Substitutions in a nanobody against Anaeramoeba flamelloides eIF1

The nanobody covers an acidic face of eukaryotic translation initiation factor eIF1 from Anaeramoeba flamelloides. Two helices there present methionines and other nonpolar side chains among glutamates, and a loop near the N terminus adds a proline and a phenylalanine. All structures and changes in binding described here come from computer prediction, with no laboratory measurement.

Target sequence: MTDIQNLETYDPFEDVDQDTETKKTKTSVFQPIHLRVKTRRGKKKITTIENLSSEFDLKMMLKEMRKKFCCNGSIVNDERLGEVIQLSGDQREPVAEFLIQEEITTKRGIKIHGN

Starting nanobody: QVQLQESGGGLVQAGGSLRLSCAASERTDLIRATGWFRQAPGREREFLAQIRLLVPGGYYAESVKDRTTISRDNAKNTVYLEMNNLNADDTGIYFCAARALLGPDSHEWVTYWGQGTQVTVSS

This is the structural model for those sequences.
């Protein structure tokens, strides 16, 4: 087990985040990620994740979410919305927590819709 | 726990380039970011670059960003650091570090360090 005294409470990655920049990470503040639930044939629910920037690796993101939520999922192309991640079940709250924990966006950058 | 192994260090001529590897094993599912740091004799350890699992692009220290690239090969659980146009001030021990979750459901971070690999730049 990790001994607290042998681990610094100081997070070297945290301080660096304040002093670094990347040429790729100009994230739009005006475009929240939308989380919706739809009811498919036969009463099964699916969760859609919309408005993910094309700069993200959606296949990797889907892989990590399938593992964490133990659900099925796919990426579909919508004429109006672009690429949309679909997950089996109502995964709105777990997805919101995931997006924040992975630092993909902030709470402000997520809009959770009702049924 | 997470274990990290650096490789690729050694003697490099001034003006040359280095390519370091950081291979991760054990609980790699918990790793959310990997970074490179270095320490010259008598100096504090300094940040060079990091890469996050799900966020595109790398993050770089201002002093090295114009000659440094960090990249990841997820199939090999390996993160690479390339640095060009080396000079004597780049001599030091280069450390790989992983920022990981304490567990699958934790919100707390733990940092794991590699043993370090020596890079020496000769003129």
């Amino acid at each position: 087990m990790t001994d607290i005294q042998n681990l610094e409470t100081y997070d070297p990655f945290e301080d660096v985040d304040q002093d670094t920049e990347t040429k790729k990470t100009k994230t739009s503040v005006f475009q929240p990620i939308h989380l919706r639930v739809k009811t498919r044939r036969g009463k099964k629910k699916i969760t859609t994740i919309e408005n993910l920037s094309s700069e993200f690796d959606l296949k990797m993101m889907l892989k990590e979410m399938r593992k964490k939520f133990c659900c099925n999922g796919s990426i579909v192309n919508d004429e109006r919305l672009g690429e949309v991640i679909q997950l089996s079940g109502d995964q709105r709250e777990p997805v919101a927590e995931f997006l924040i924990q992975e630092e993909i966006t902030t709470k402000r950058g997520i809009k959770i819709h009702g049924n | 726990q997470v274990q990290l192994q650096e490789s690729g260090g050694g003697l490099v001529q001034a003006g040359g380039s280095l390519r370091l590897s950081c291979a991760a094993s054990e609980r790699t599912d918990l790793i959310r970011a990997t970074g490179w740091f270095r320490q010259a004799p008598g100096r504090e350890r300094e940040f060079l670059a990091q890469i996050r699992l799900l966020v595109p692009g790398g993050y770089y220290a201002e002093s090295v960003k114009d000659r440094t690239t960090i990249s990841r090969d997820n199939a090999k659980n390996t993160v690479y650091l390339e640095m060009n146009n080396l000079n004597a001030d780049d001599t030091g021990i280069y450390f790989c570090a992983a920022r990981a979750l304490l567990g699958p459901d934790s919100h707390e971070w733990v940092t794991y360090w590699g043993q370090g690999t020596q890079v020496t730049v000769s003129s």

Numbering runs sequentially along each chain and follows no antibody scheme. Substitutions are always in the nanobody, and the residues they contact belong to the target.

Trial 1 makes L54V in CDR2 and T111V in CDR3. Leu54 sits among the target's Met60, Met61, Glu64, Phe98, Glu102 and Ile104, a largely nonpolar pocket, and Thr111 rests on Pro12. Predicted affinity decreases sharply, and the model cannot place the variant with confidence. Valine may be too short for the pocket, though the two changes cannot be separated.

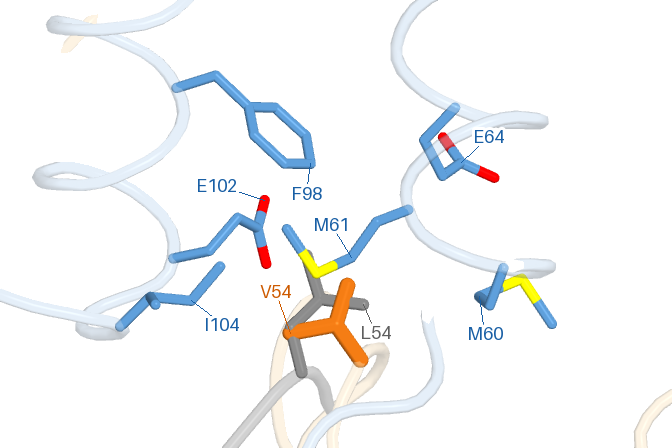
L54V beside target Met60, Met61, Phe98 and Ile104, with the old side chain gray, the new one orange and target residues blue. Here and below, any dashes link polar atoms that lie close in one sampled model; the text goes by what most predictions agree on, which may be fewer bonds.

Trial 2 combines R32T, A97L and S106I. Arg32 in CDR1 forms a salt bridge with the target's Glu102, while in CDR3 Ala97 touches Phe13 and Ser106 has a backbone hydrogen bond to Gln101. The variant ranks far worse. No reliable pose emerges; removing a positive charge from beside an acidic surface is one possible cause.

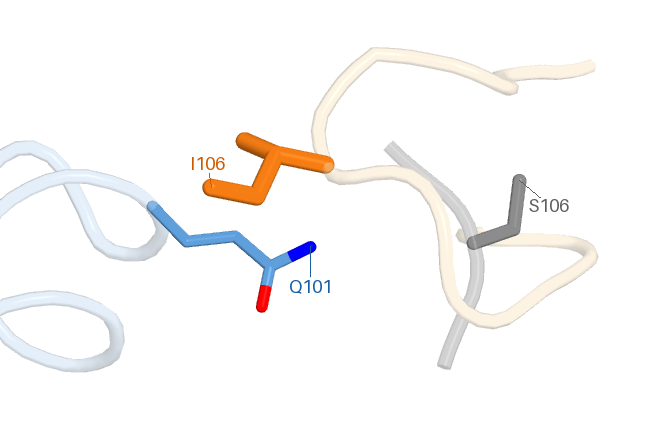
S106I near target Gln101, with the variant overlaid on the earlier pose.

Trial 3 pairs L54Y, at the pocket leucine, with A98L, at a CDR3 alanine that only grazes the target's Phe13. The modelled interaction gets much weaker, leaving no dependable pose. Tyrosine's hydroxyl may be poorly tolerated among nonpolar side chains, or Leu98 may crowd its own loop.

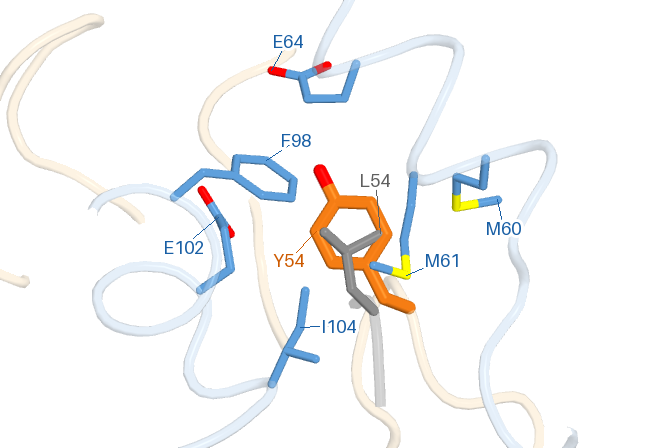
L54Y with target Met60, Met61, Glu64, Phe98, Glu102 and Ile104.

Trial 4 brings together G58S, R99M and T111I. Gly58 in CDR2 brushes the target's Thr22, Arg99 in CDR3 lies against Phe13 and forms salt bridges with Asp11 and Glu103, and Thr111 contacts Pro12. There is a large decrease in predicted affinity, and the placement is uncertain. Methionine cannot keep arginine's salt bridges, a plausible cost that this trial does not isolate.

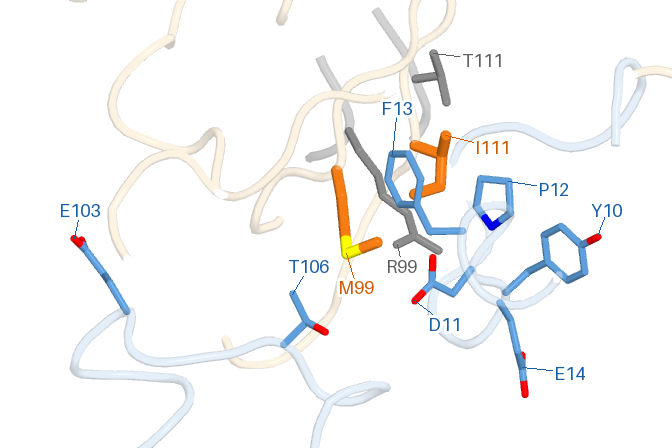
R99M and T111I near target Asp11, Pro12, Phe13 and Glu103.

Trial 5 makes L54G alone, removing the side chain that occupies the target pocket. The design ranks far worse and has no trustworthy pose. This loss belongs to position 54, probably because glycine buries no nonpolar surface and also loosens the loop.

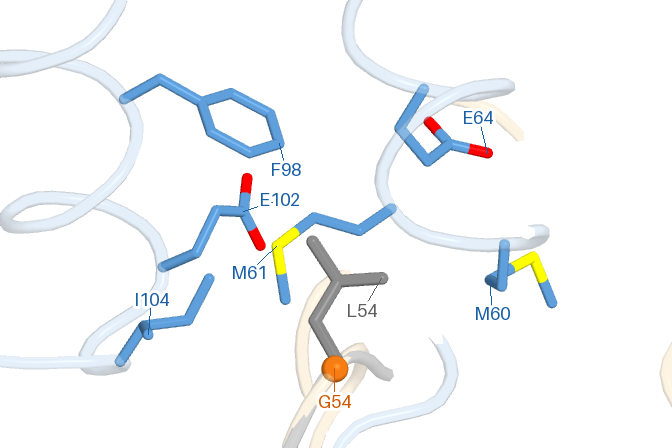
L54G overlaid on the earlier pose, among target Met60, Met61, Phe98 and Ile104.

Trial 6 introduces A33L in CDR1 with L101S and V110F in CDR3. Ala33 contacts the target's Phe13, Leu101 skims its Gln101, and Val110 leans on Leu7. Predicted affinity is about unchanged, so the starting sequence remains the best design so far. The nanobody takes a different pose, in which none of the new residues holds a consistent contact. The old contacts therefore seem dispensable.

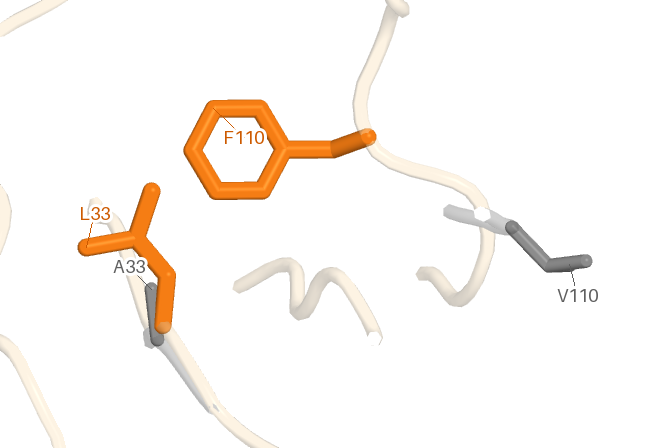
A33L and V110F, with the old binder overlaid on the new pose and no target residue near enough to draw.

Trial 7 makes L54F and A97Y, replacing the pocket leucine and the alanine against the target's Phe13. Predicted affinity increases, and both substitutions are carried forward. In a different pose, Phe54 keeps the leucine's partners and adds a hydrogen bond between its backbone and that of Asp57, while Tyr97 has no lasting target contact. A larger nonpolar ring plausibly fills the pocket better, but either substitution could be responsible.

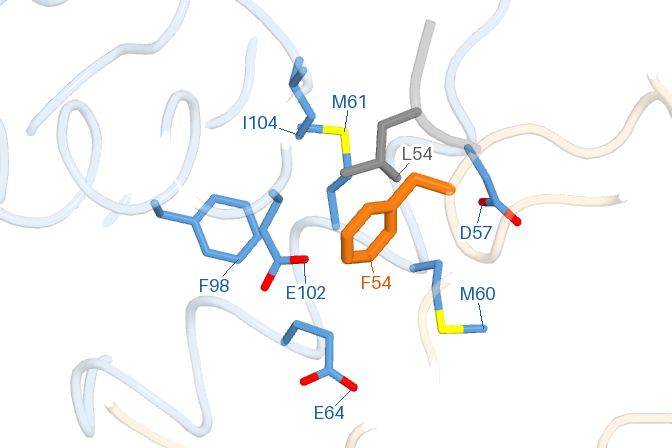
L54F with target Asp57, Met60, Met61, Phe98 and Ile104.

Trial 8 tests F54H, exchanging the ring that fills the pocket next to the target's Asp57. The modelled interaction weakens greatly, and the complex is no longer predicted with confidence. Histidine is aromatic but smaller and more polar, which suggests that the pocket needs nonpolar bulk and that a ring alone is not enough.

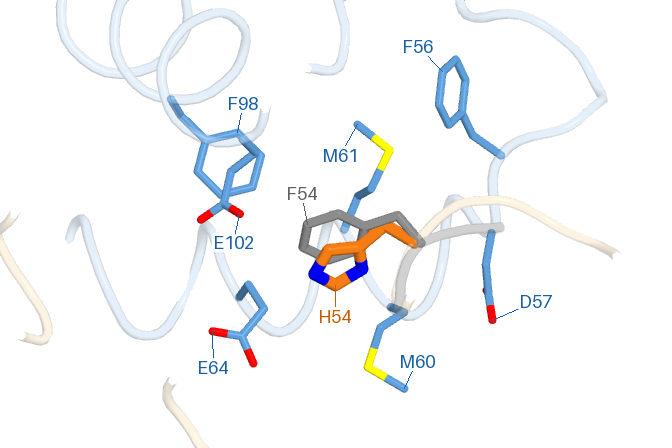
F54H overlaid on the earlier pose, near target Asp57, Met60, Met61 and Phe98.

Trial 9 combines R52S and P104L. Arg52 in CDR2 hydrogen-bonds to the backbone of the target's Glu102 and Glu103, and Pro104 in CDR3 lightly touches Lys68 and Gln101. This pair ranks worse. Neither new residue keeps a regular contact, and the pose shifts, bringing nanobody Tyr59 against Lys24 and Trp113 against Pro12. Serine is probably too short to replace arginine's bonds, though losing the proline may also matter.

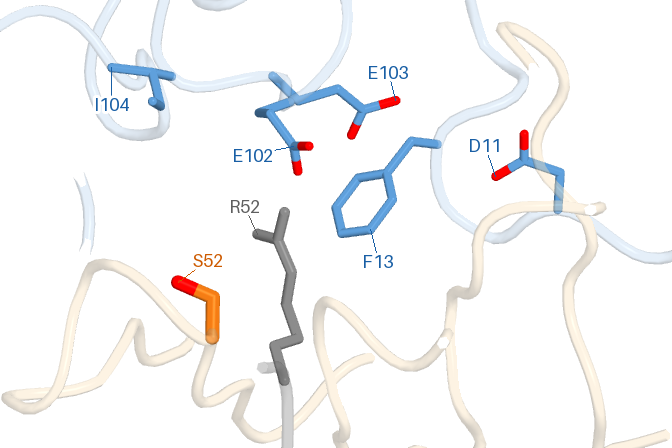
R52S near target Glu102, Glu103 and Ile104.

Trial 10 makes Y97F, taking the hydroxyl off a residue with no steady target contact. The ranking is essentially level, and Tyr97 stays. Phe97 reaches the target's Pro12 without any evident benefit, and the hydroxyl appears to contribute little.

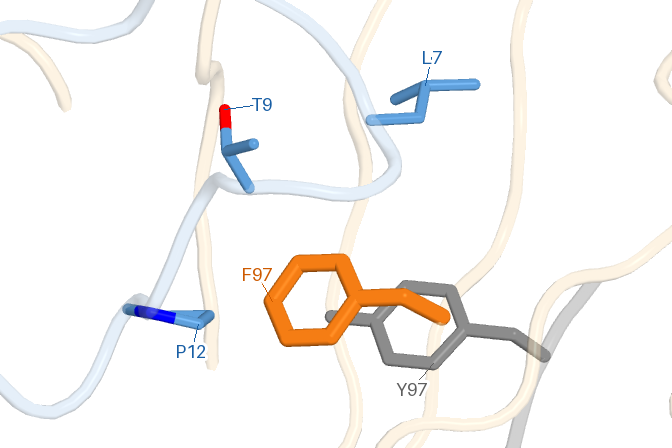
Y97F beside target Leu7, Thr9 and Pro12.

Trial 11 tests W109Y in CDR3, where the tryptophan lies against the target's Glu103 and hydrogen-bonds to it. The modelled interaction gets stronger, making this the best design so far. The pose shifts, and Tyr109 stays against Glu103 while bonding to the backbone of Gln101. Its hydroxyl may be better placed for a polar contact at the end of that helix.

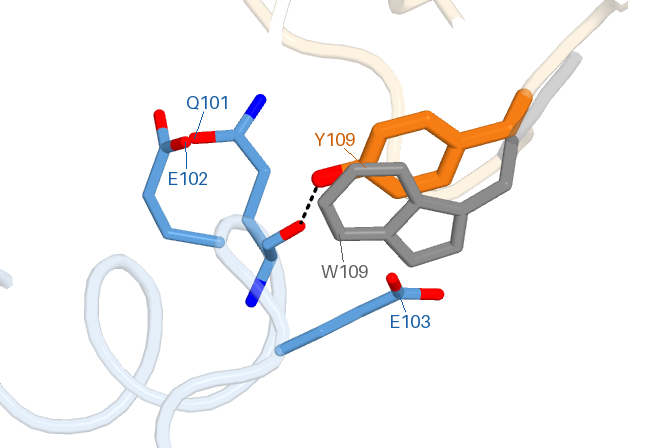
W109Y with target Gln101, Glu102 and Glu103.

Trial 12 pairs Y59R in CDR2 with D105G in CDR3. Both old residues are peripheral, Tyr59 grazing the target's Glu55 and Asp105 grazing Lys68 and Gln101. Predicted affinity decreases steeply. Arg59 finds no steady partner, and Gly105 only brushes Gln101. As the pose shifts, nanobody Arg99 gains contact with Phe13, but Arg52 loses its bonds to the backbone of Glu102 and Glu103. That loss may explain the result, and extra positive charge is evidently no guarantee on an acidic target.

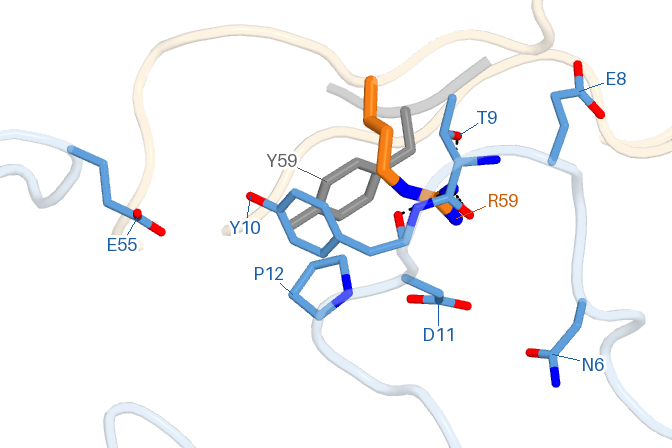
Y59R with target Tyr10, Asp11, Pro12 and Glu55.

Trial 13 makes R32F and Y59D. Arg32 now forms salt bridges with the target's Glu64 and Glu102, while Tyr59 is at the edge of Glu55. The variant ranks far worse, with no credible pose. Removing a positive charge and adding a negative one could each be costly against these glutamates.

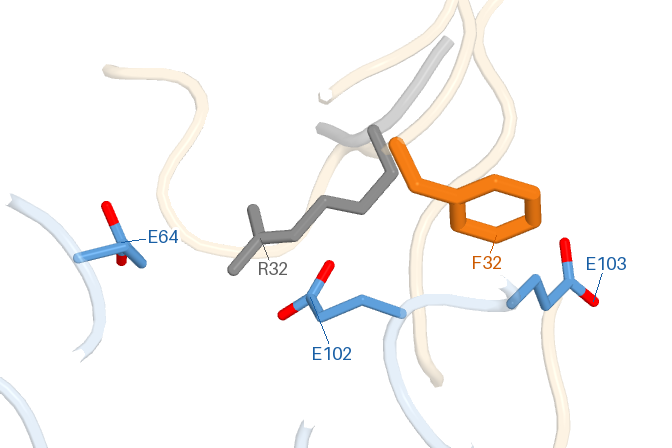
R32F overlaid on the earlier pose, near target Glu64, Glu102 and Glu103.

Trial 14 combines F54L, restoring the original pocket residue, with L101I, at a leucine in faint contact with the target's Gln101 and Glu102. The modelled interaction gets weaker. Leu54 still occupies the pocket but misses Met61 and the Asp57 bond, and Ile101 has no consistent partner. In the shifted pose, nanobody Val55 and Pro56 leave Phe56 and Asp57, Leu53 meets Glu64, and Arg52 trades its bond to the Glu103 backbone for a salt bridge with that residue. This fits phenylalanine seating CDR2 better, although L101I may contribute.

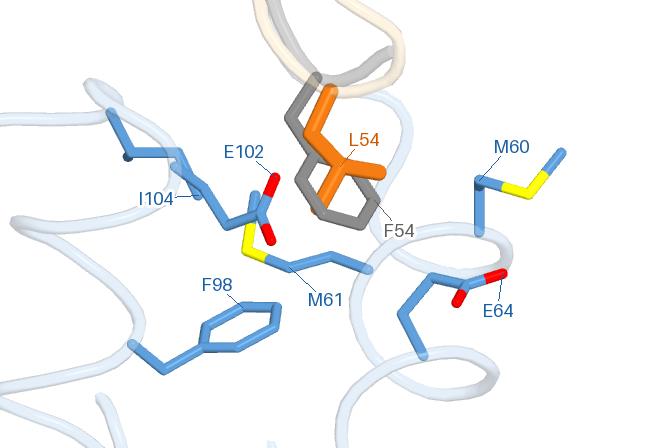
F54L among target Met60, Met61, Phe98 and Ile104, with the old binder overlaid on the new pose.

Trial 15 makes Y97A alone, shrinking a side chain that has no steady hold on the target. Predicted affinity decreases. The pose shifts, and nanobody Ala97, Ala33, Gln50 and Arg99 all gain contact with the target's Phe13, so the new contacts do not explain the loss. Since phenylalanine does about as well as tyrosine here, an aromatic ring may help indirectly by shaping CDR3 or the pose.

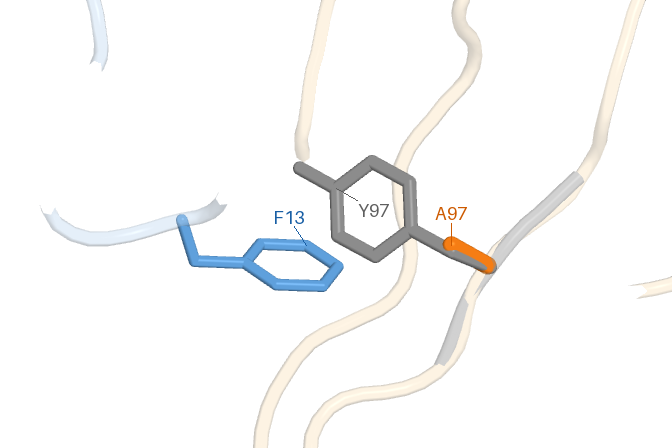
Y97A near target Phe13, with the old binder overlaid on the new pose.

Trial 16 introduces P56V, Y109W and T111V. Pro56 in CDR2 rests on the target's Asp57, Tyr109 contacts Glu103 and bonds to the Gln101 backbone, and Thr111 no longer has a steady partner. The variant ranks better, and all three substitutions are kept. With a shift in pose, Val56 touches Glu55 and Asp57 and forms a backbone-to-backbone hydrogen bond with Glu55. Trp109 lies against Glu103, Val111 meets Pro12, and nanobody His107 takes over Ser106's backbone bond to Gln101. Valine has the backbone NH that proline lacks, a plausible source of the gain. No single change can be credited, and the return to tryptophan may simply be outweighed by the others.

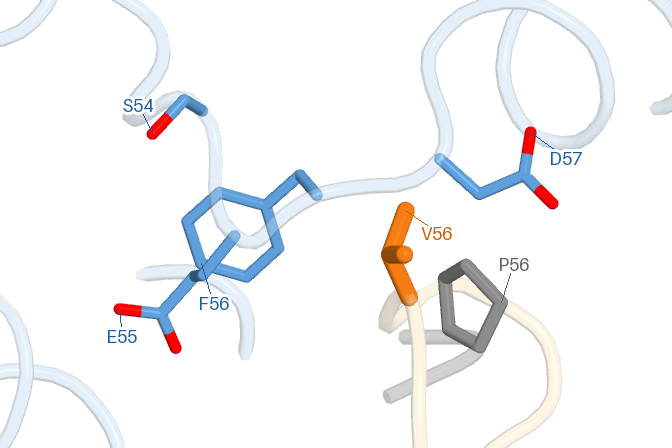
P56V beside target Ser54, Glu55, Phe56 and Asp57, with the old binder overlaid on the new pose.

Trial 17 makes R32A, V56T and V110L. Arg32 pairs with the target's Glu64 and Glu102, Val56 lies along Glu55 and Asp57, and Val110 has no regular contact. The modelled interaction becomes far weaker, and no pose is well supported. Threonine could in principle keep valine's backbone bond, so the lost arginine is the likelier cause, though again it is not changed alone.

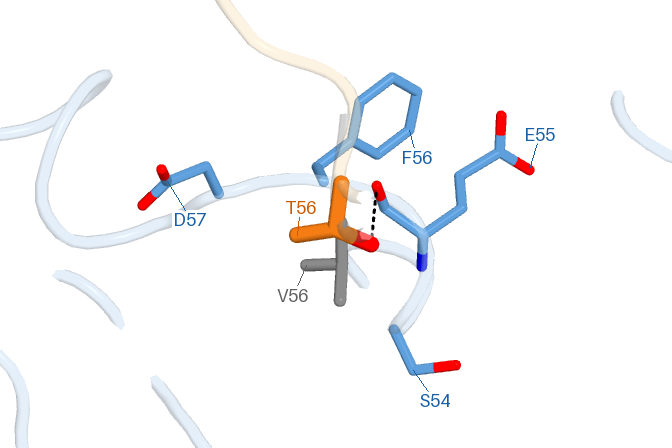
V56T with target Ser54, Glu55, Phe56 and Asp57.

Trial 18 tests V111P, at the valine resting on the target's Pro12. It ranks worse than the best design so far. Pro111 merely skims Tyr10, the backbone bond to Gln101 passes from nanobody His107 back to Ser106, and Trp109 gains a hydrogen bond to Glu103. Proline probably costs both the Pro12 contact and some freedom in the CDR3 backbone.

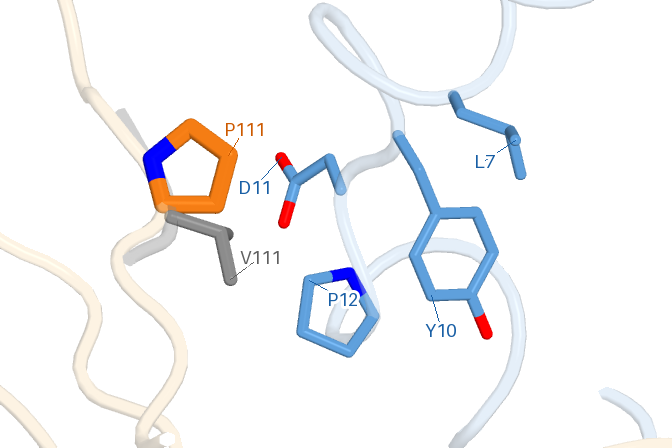
V111P near target Leu7, Tyr10, Asp11 and Pro12.

The best design overall comes from trial 16 and carries L54F, P56V, A97Y and T111V, with tryptophan back at position 109. It ranks far better than the start, and its interface is predicted with confidence.

Final nanobody: QVQLQESGGGLVQAGGSLRLSCAASERTDLIRATGWFRQAPGREREFLAQIRLFVVGGYYAESVKDRTTISRDNAKNTVYLEMNNLNADDTGIYFCYARALLGPDSHEWVVYWGQGTQVTVSS

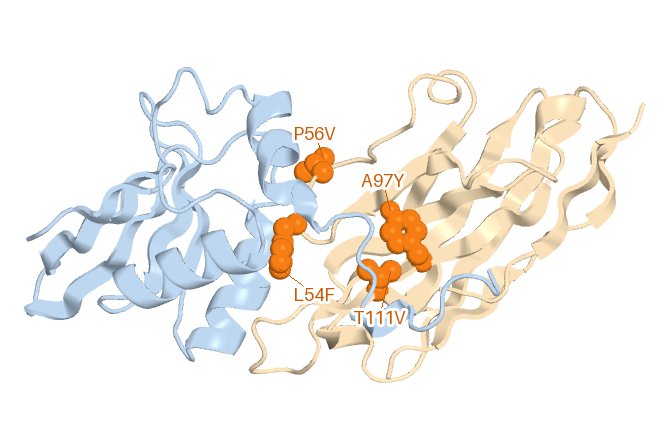
The whole final complex, with the target pale blue, the nanobody pale orange and side chains that differ from the start as orange spheres.

The predictions favor, above all, a large nonpolar side chain at nanobody position 54, where phenylalanine fills the pocket formed by the target's Met60, Met61, Phe98 and Ile104. The neighboring CDR2 backbone bonds to the target's Glu55 and Asp57, with valine at position 56. They also favor keeping the nanobody's arginines: Arg32 against Glu64 and Glu102, Arg52 against the backbone of Glu102 and Glu103, and Arg99 against Glu103 and Phe13. Every variant lacking one of them ranks worse, though always alongside other changes.

In CDR3, the favored residues are an aromatic at 97, even without direct contact, tyrosine or tryptophan at 109 against the target's Glu103, and valine at 111, which joins framework Trp113 on the target's Pro12. The predictions argue against small or polar side chains at 54, alanine at 97 and proline at 111, and against assuming that an added contact or positive charge improves a design.